# Side-chain replacements in a minibinder against MraZ

The target was the bacterial transcriptional regulator MraZ.

Target sequence: MLRRASKRKKSSFTKVSEDKVFLGSYRPSFNLKSRRIALPKKLRDYLATSKIILSFGFEKCIFGFDIKAWEKESARSVGLPLTERSARDIRRFIFSGAEHIKLDDQGRFVIPNSLLEYAQIKKPTIIGAGDHFEIWDESIWQGHKDKLQRVNR

Starting minibinder sequence: MSEIEEEIEAAIEMILFQAEQLRDFLKEFEDYPDKDSPEAREVIFFIIITIGSIIRLLKYLLRLLEEMRSQ

All structures and binding outcomes described here were predicted by computation, and none was measured.

## Helix 1 and the contact with target residues 129–132

The first mutant carried Ile4→Leu, near the start of the binder's helix 1, where the isoleucine had no consistent contact with MraZ. The replacement was predicted to be tolerated, and the starting design remained the current lead. Leucine likewise found no lasting partner. Elsewhere, binder Glu7 met target Leu23 and binder Phe45 met target Phe93, while binder Arg41 lost its hydrogen bond to target Ser86. An exchange of similar hydrophobic residues away from the interface probably had little to act on.

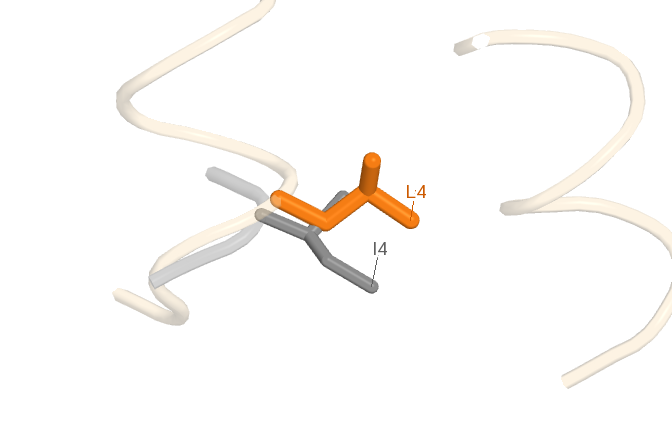
Ile4→Leu, with no target residue near enough to draw; in the close-ups the old side chain is gray, the new one orange and target residues blue. These views use one predicted model apiece and draw its polar contacts as dashes; the text follows the consensus of the predictions, so the two can differ.

Ser53→His altered a helix 2 residue that hydrogen-bonded to the backbone of target Ala129 and to target Asp131 and His132. This mutant was expected to reduce affinity and was set aside. No reliable bound arrangement was obtained, so the histidine's contacts could not be assigned. Histidine can also form hydrogen bonds, but its ring may have been too large for a position so close to the target's backbone.

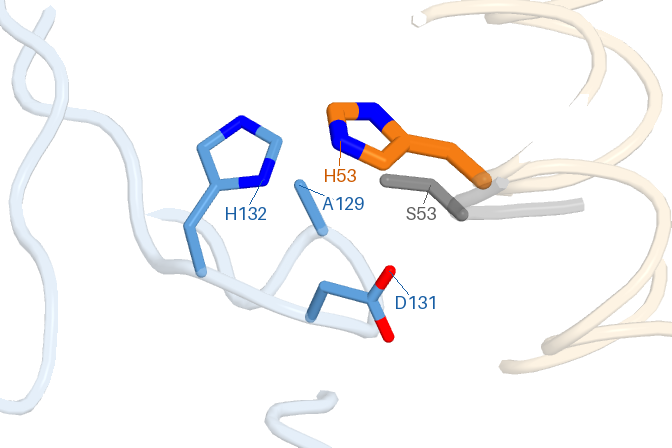
Ser53→His, shown with target Ala129, Asp131 and His132.

In helix 1, Leu16→Met replaced a side chain that only grazed target Leu148 and Asn152. Predicted affinity was essentially unchanged, and the current lead was kept. The flexible methionine lay more fully against both residues, while binder Gln18 lost a hydrogen bond to the backbone of target Ala129. Either these changes offset each other or the extra contact was too peripheral to matter.

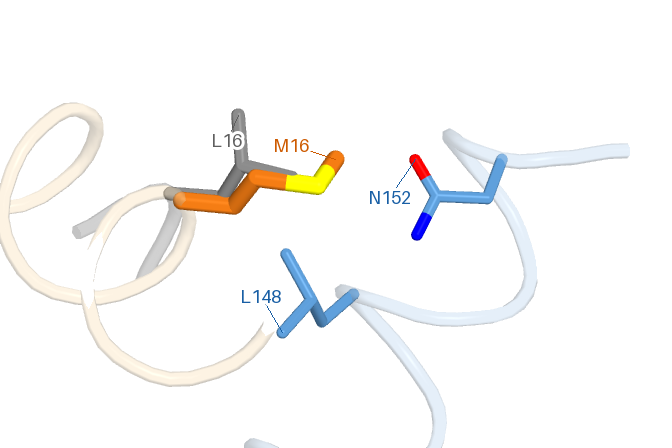
Ser53's neighbouring helix at Leu16→Met, shown with target Leu148 and Asn152.

Ser53→Ala removed the hydroxyl group from the binder serine that had bonded to target Ala129, Asp131 and His132. The modelled interaction became stronger, and this mutant became the current lead. Alanine touched the same residues only lightly, and binder Gln18 lost its bond to the Ala129 backbone. However, binder Arg56 now rested against target Gly130, and binder Leu57 against target Ala129. Taken with the histidine result, this suggested that small size mattered more here than hydrogen bonding, perhaps because it let helix 2 settle against the target loop.

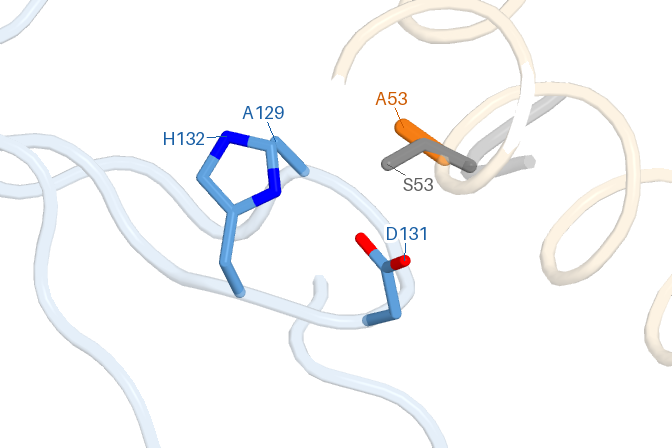
Ser53→Ala, shown with target Ala129, Asp131 and His132.

One helical turn along, Leu57→Phe changed the binder residue lying over target Ala129 and Gly130. The replacement was predicted to be severely damaging and was not retained. The mutant could not be placed on the target with confidence. Alanine and glycine present a surface close to the backbone, with little that can move aside, so a rigid aromatic ring may have found no room where leucine fitted.

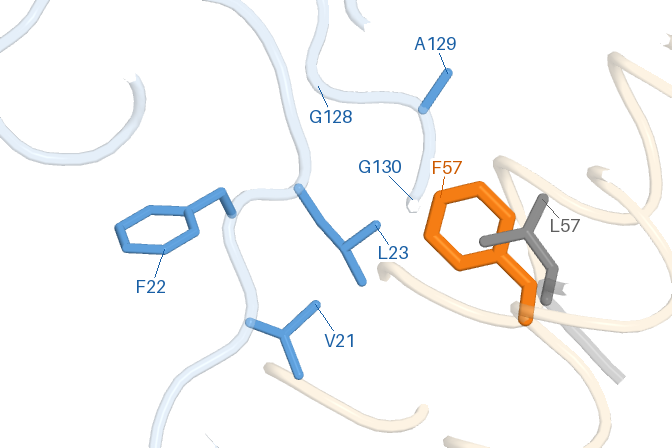
Leu57→Phe, shown with target Val21, Phe22, Leu23 and Gly128 to Gly130.

## Helix 2 beside target Glu73 and Lys20

Binder Ile48, in helix 2, made hydrophobic contact with target Val78 and Leu80, and the next mutant carried Ile48→Ser. It was expected to enhance affinity and took over as the current lead, now with both Ala53 and Ser48. The serine gave up those contacts and merely brushed target Glu73, so the contacts alone did not account for the gain. One possibility was that a small polar side chain suited the neighbourhood of this carboxylate better than a bulky, branched one.

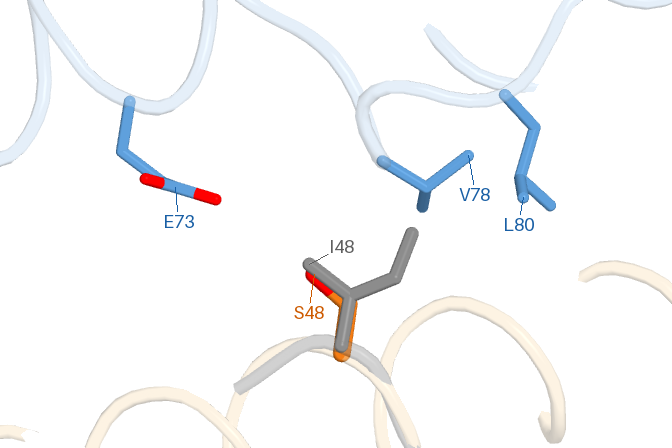
Ile48→Ser, shown with target Glu73, Val78 and Leu80.

Arg56→Lys concerned a helix 2 residue that hydrogen-bonded to the backbone of target Lys20 and lay against target Val21, Gly130 and Asp131. The modelled interaction was about as strong as before, and the current lead kept its arginine. Lysine reproduced both the backbone bond and the packing. A long side chain ending in a positively charged hydrogen-bond donor seemed sufficient, with no particular need for the guanidinium group.

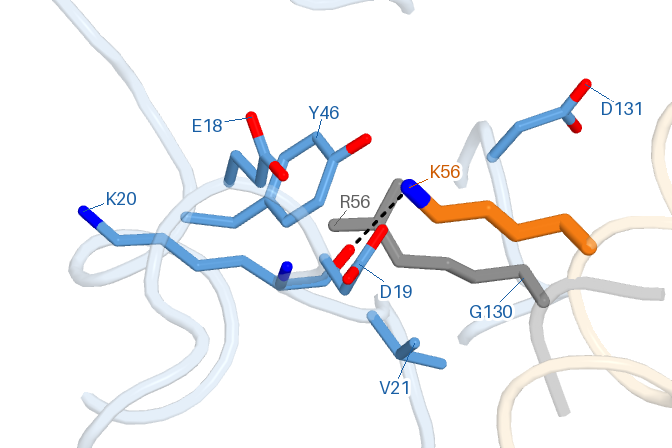
Arg56→Lys, shown with target Glu18 to Val21, Tyr46, Gly130 and Asp131.

## Helix 1 along target Leu148 and Phe58

Leu16→Ser shortened a binder side chain that, in the current lead, had marginal contact with target Leu148 and Val151. It was predicted to be neutral and was not carried forward. Serine stayed at the fringe of target Leu148 and Asn152. Binder Asp24 gained a salt bridge with target Lys147, whereas binder Gln18 lost a hydrogen bond to target Glu134 and binder Ile49 lost contact with target His132. Since both methionine and serine were tolerated, position 16 appeared to contribute little.

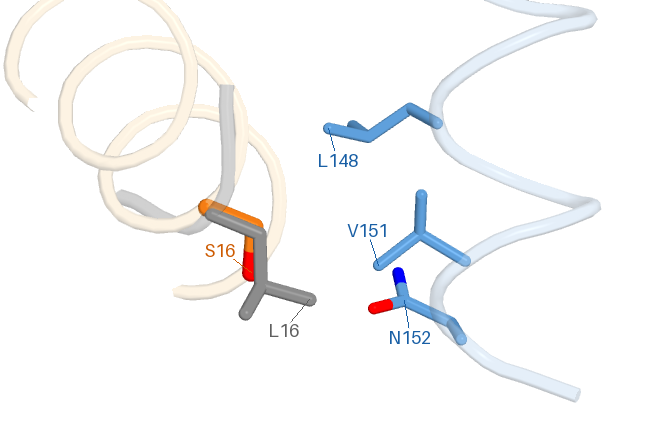
Leu16→Ser, shown with target Leu148, Val151 and Asn152.

The adjacent replacement, Phe17→Glu, involved a binder ring nestled among target Trp136, Trp141, His144 and Leu148. A large loss of affinity was predicted, and Phe17 was retained. No dependable model of the bound mutant emerged. Glutamate would have removed the aromatic packing and brought a charge into a largely hydrophobic site, where shedding its water would be costly. Either effect could have explained the result.

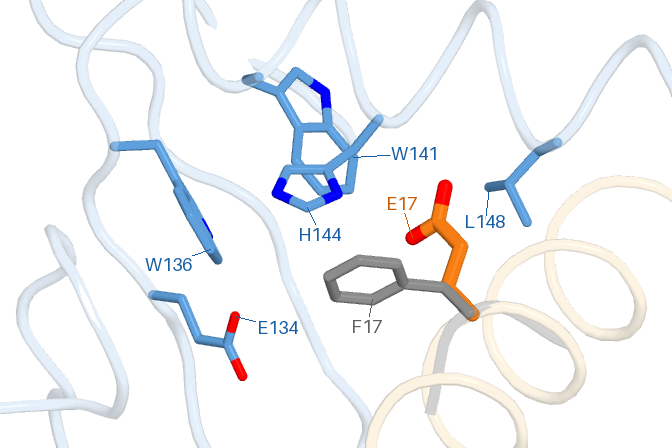
Phe17→Glu, laid onto the earlier design's pose and shown with target Glu134, Trp136, Trp141, His144 and Leu148.

Further along helix 1, Glu20→Tyr replaced a residue that skimmed target Lys147 and Leu148. This was expected neither to help nor to hurt, leaving the current lead in place. The tyrosine packed against target Leu148 and Val151. As with methionine at position 16, added contact along this edge of the target brought no predicted benefit, possibly because it remained partly exposed to solvent.

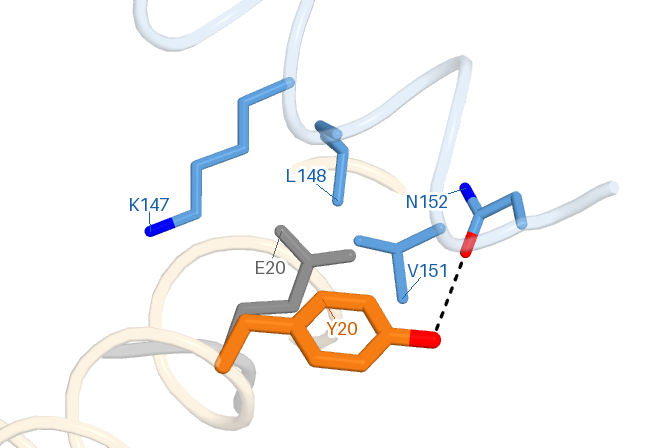
Glu20→Tyr, shown with target Lys147, Leu148, Val151 and Asn152.

Glu13→Gln neutralized a helix 1 side chain whose only contact was a slight one with target Leu148. The replacement was predicted to be tolerated without advantage and was not adopted. Glutamine kept the same faint contact. With no charged partner evident for the glutamate, its charge was probably unimportant to the interface.

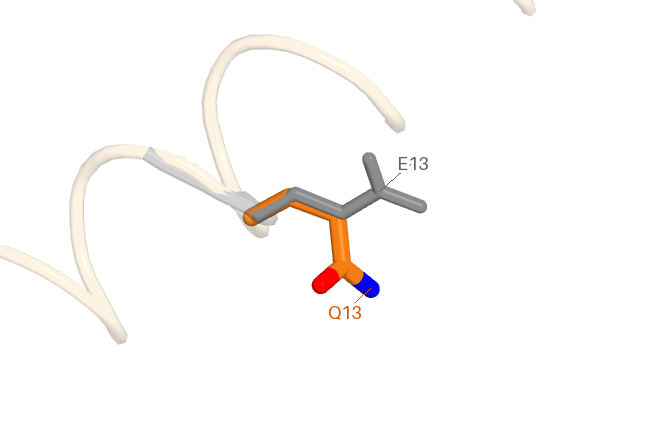
Glu13→Gln, with no target residue near enough to draw.

In the mutant Phe25→Ala, the affected helix 1 residue had rested against Phe58 in a target loop. The modelled interaction became much stronger, and the mutant became the current lead, adding Ala25 to Ser48 and Ala53. Alanine still packed against Phe58, which gained contact with binder Asp24 and lost it with binder Glu28. The original pair of rings may have been crowded, with the methyl group allowing the target's phenylalanine to lie more comfortably along the helix.

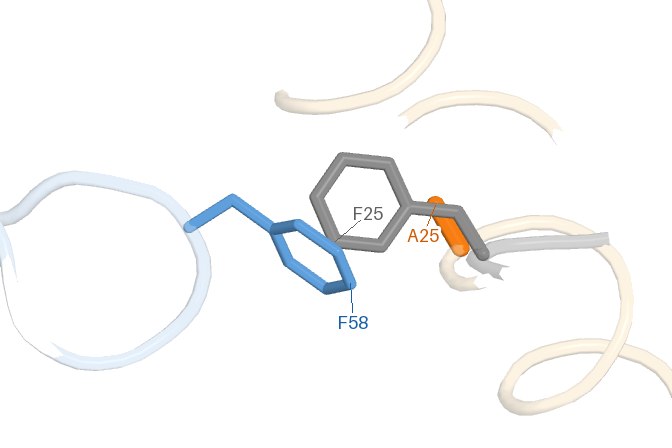
Phe25→Ala, shown with target Phe58.

## The target's strands and the surrounding contacts

Phe46→His changed a helix 2 residue that sat against target Gly57, Phe58 and Phe63. Predicted affinity stayed about level, so the current lead kept Phe46. Histidine preserved those contacts and added a hydrogen bond to the backbone of target Phe56, while binder Arg56 gained one to the backbone of target Glu18. A flat ring apparently satisfied this site, and the new bonding may only have repaid the cost of burying a more polar group.

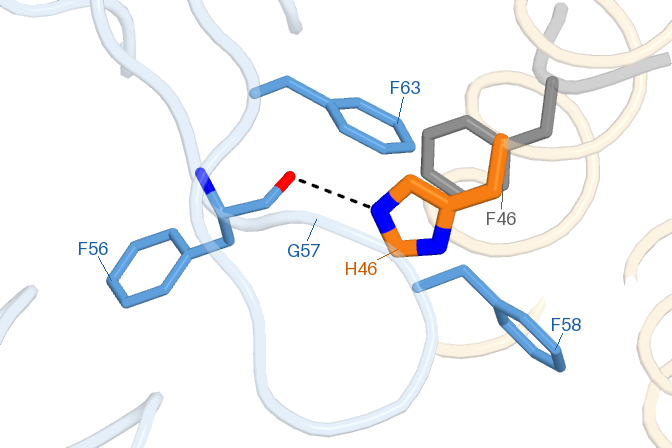
Phe46→His, shown with target Phe56, Gly57, Phe58 and Phe63.

On the next turn of helix 2, Ile49→Ser replaced a side chain in contact with target Phe63, Phe65, Glu73 and His132. It was expected to hurt binding considerably and was discarded. Serine retained only glancing contact with Phe63 and His132, probably leaving a gap against the aromatic surface. The same replacement had been predicted to be advantageous at position 48, which illustrated how differently neighbouring positions on a helix can face a target.

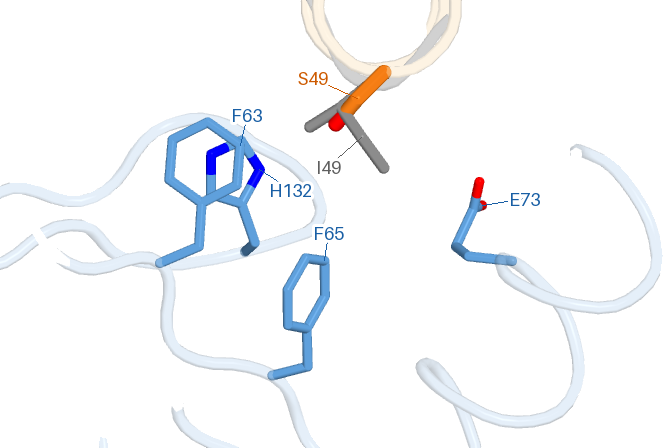
Ile49→Ser, shown with target Phe63, Phe65, Glu73 and His132.

Asp36→Leu lay in the loop joining the binder's helices, where the aspartate just reached target Ser86. The modelled interaction became far weaker, and the current lead stood. The mutant had no convincing bound pose, and so slight an original contact did not explain the loss. Aspartate often stabilizes turns through local hydrogen bonds, so leucine might have disturbed the binder's own loop.

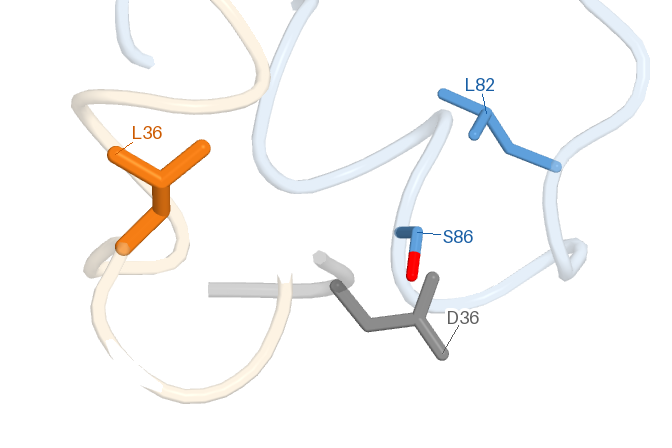
Asp36→Leu, laid onto the earlier design's pose and shown with target Leu82 and Ser86.

Met14→Gln altered a helix 1 residue lying across target Ile127, Gly128 and Ala129. No appreciable change in affinity was predicted, and methionine was kept. Glutamine maintained contact with Gly128 and Ala129 and hydrogen-bonded to the Gly128 backbone. It no longer met Ile127, which was instead touched by binder Phe17, and binder Phe46 gained contact with target Phe56. A side chain of similar length seemed able to trade some hydrophobic contact for a backbone hydrogen bond.

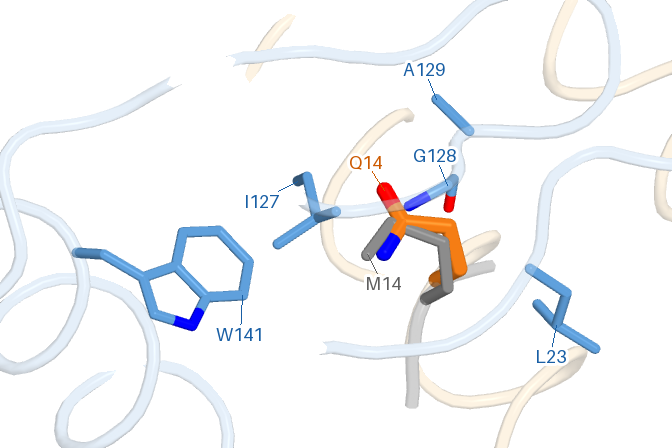
Met14→Gln, shown with target Leu23, Ile127, Gly128, Ala129 and Trp141.

## The assembled interface

The best design overall combined Ser53→Ala, Ile48→Ser and Phe25→Ala, and was expected to bind much more strongly than the starting design. Its interface was predicted with confidence, and in this model binder Ser48 hydrogen-bonded to target Glu73.

Final minibinder sequence: MSEIEEEIEAAIEMILFQAEQLRDALKEFEDYPDKDSPEAREVIFFISITIGAIIRLLKYLLRLLEEMRSQ

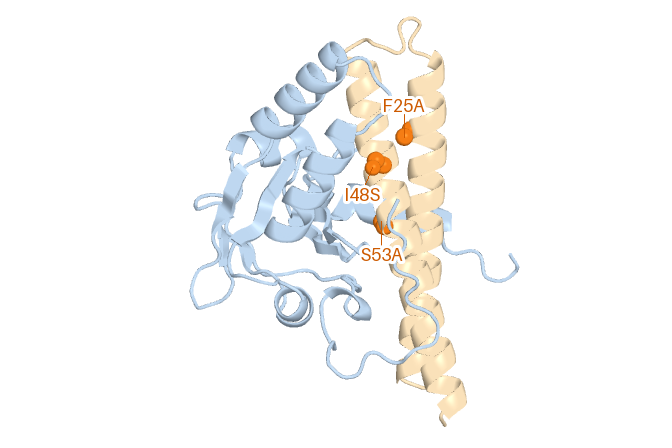
The final complex, with the target in pale blue, the binder in pale orange and the side chains that differ from the start as orange spheres.

The predictions favored a binder anchored by hydrophobic side chains: an aromatic ring at position 17 against target Trp136, Trp141, His144 and Leu148, isoleucine at 49 against target Phe63 and Phe65, and leucine at 57 over target Ala129 and Gly130. Around these, they favored small residues, with alanine at 25 beside target Phe58, alanine at 53 beside the target's Ala129–Asp131 loop, and serine at 48 near target Glu73.

Supporting binder positions allowed some choice, accepting phenylalanine or histidine at 46, arginine or lysine at 56, and methionine or glutamine at 14. Binder Arg41, which formed a salt bridge with target Asp89, and binder Phe45, against target Trp70 and Ile94, also belonged to the modelled interface but were not varied. The replacements at positions 4, 13, 16 and 20 made little predicted difference.

The predictions argued against rings at binder positions 25, 53 and 57, a negative charge at 17, a small polar residue at 49, and leucine in place of the loop's Asp36. Overall, they favored keeping the hydrophobic anchors and trimming selected side chains around them over adding contacts at the edge.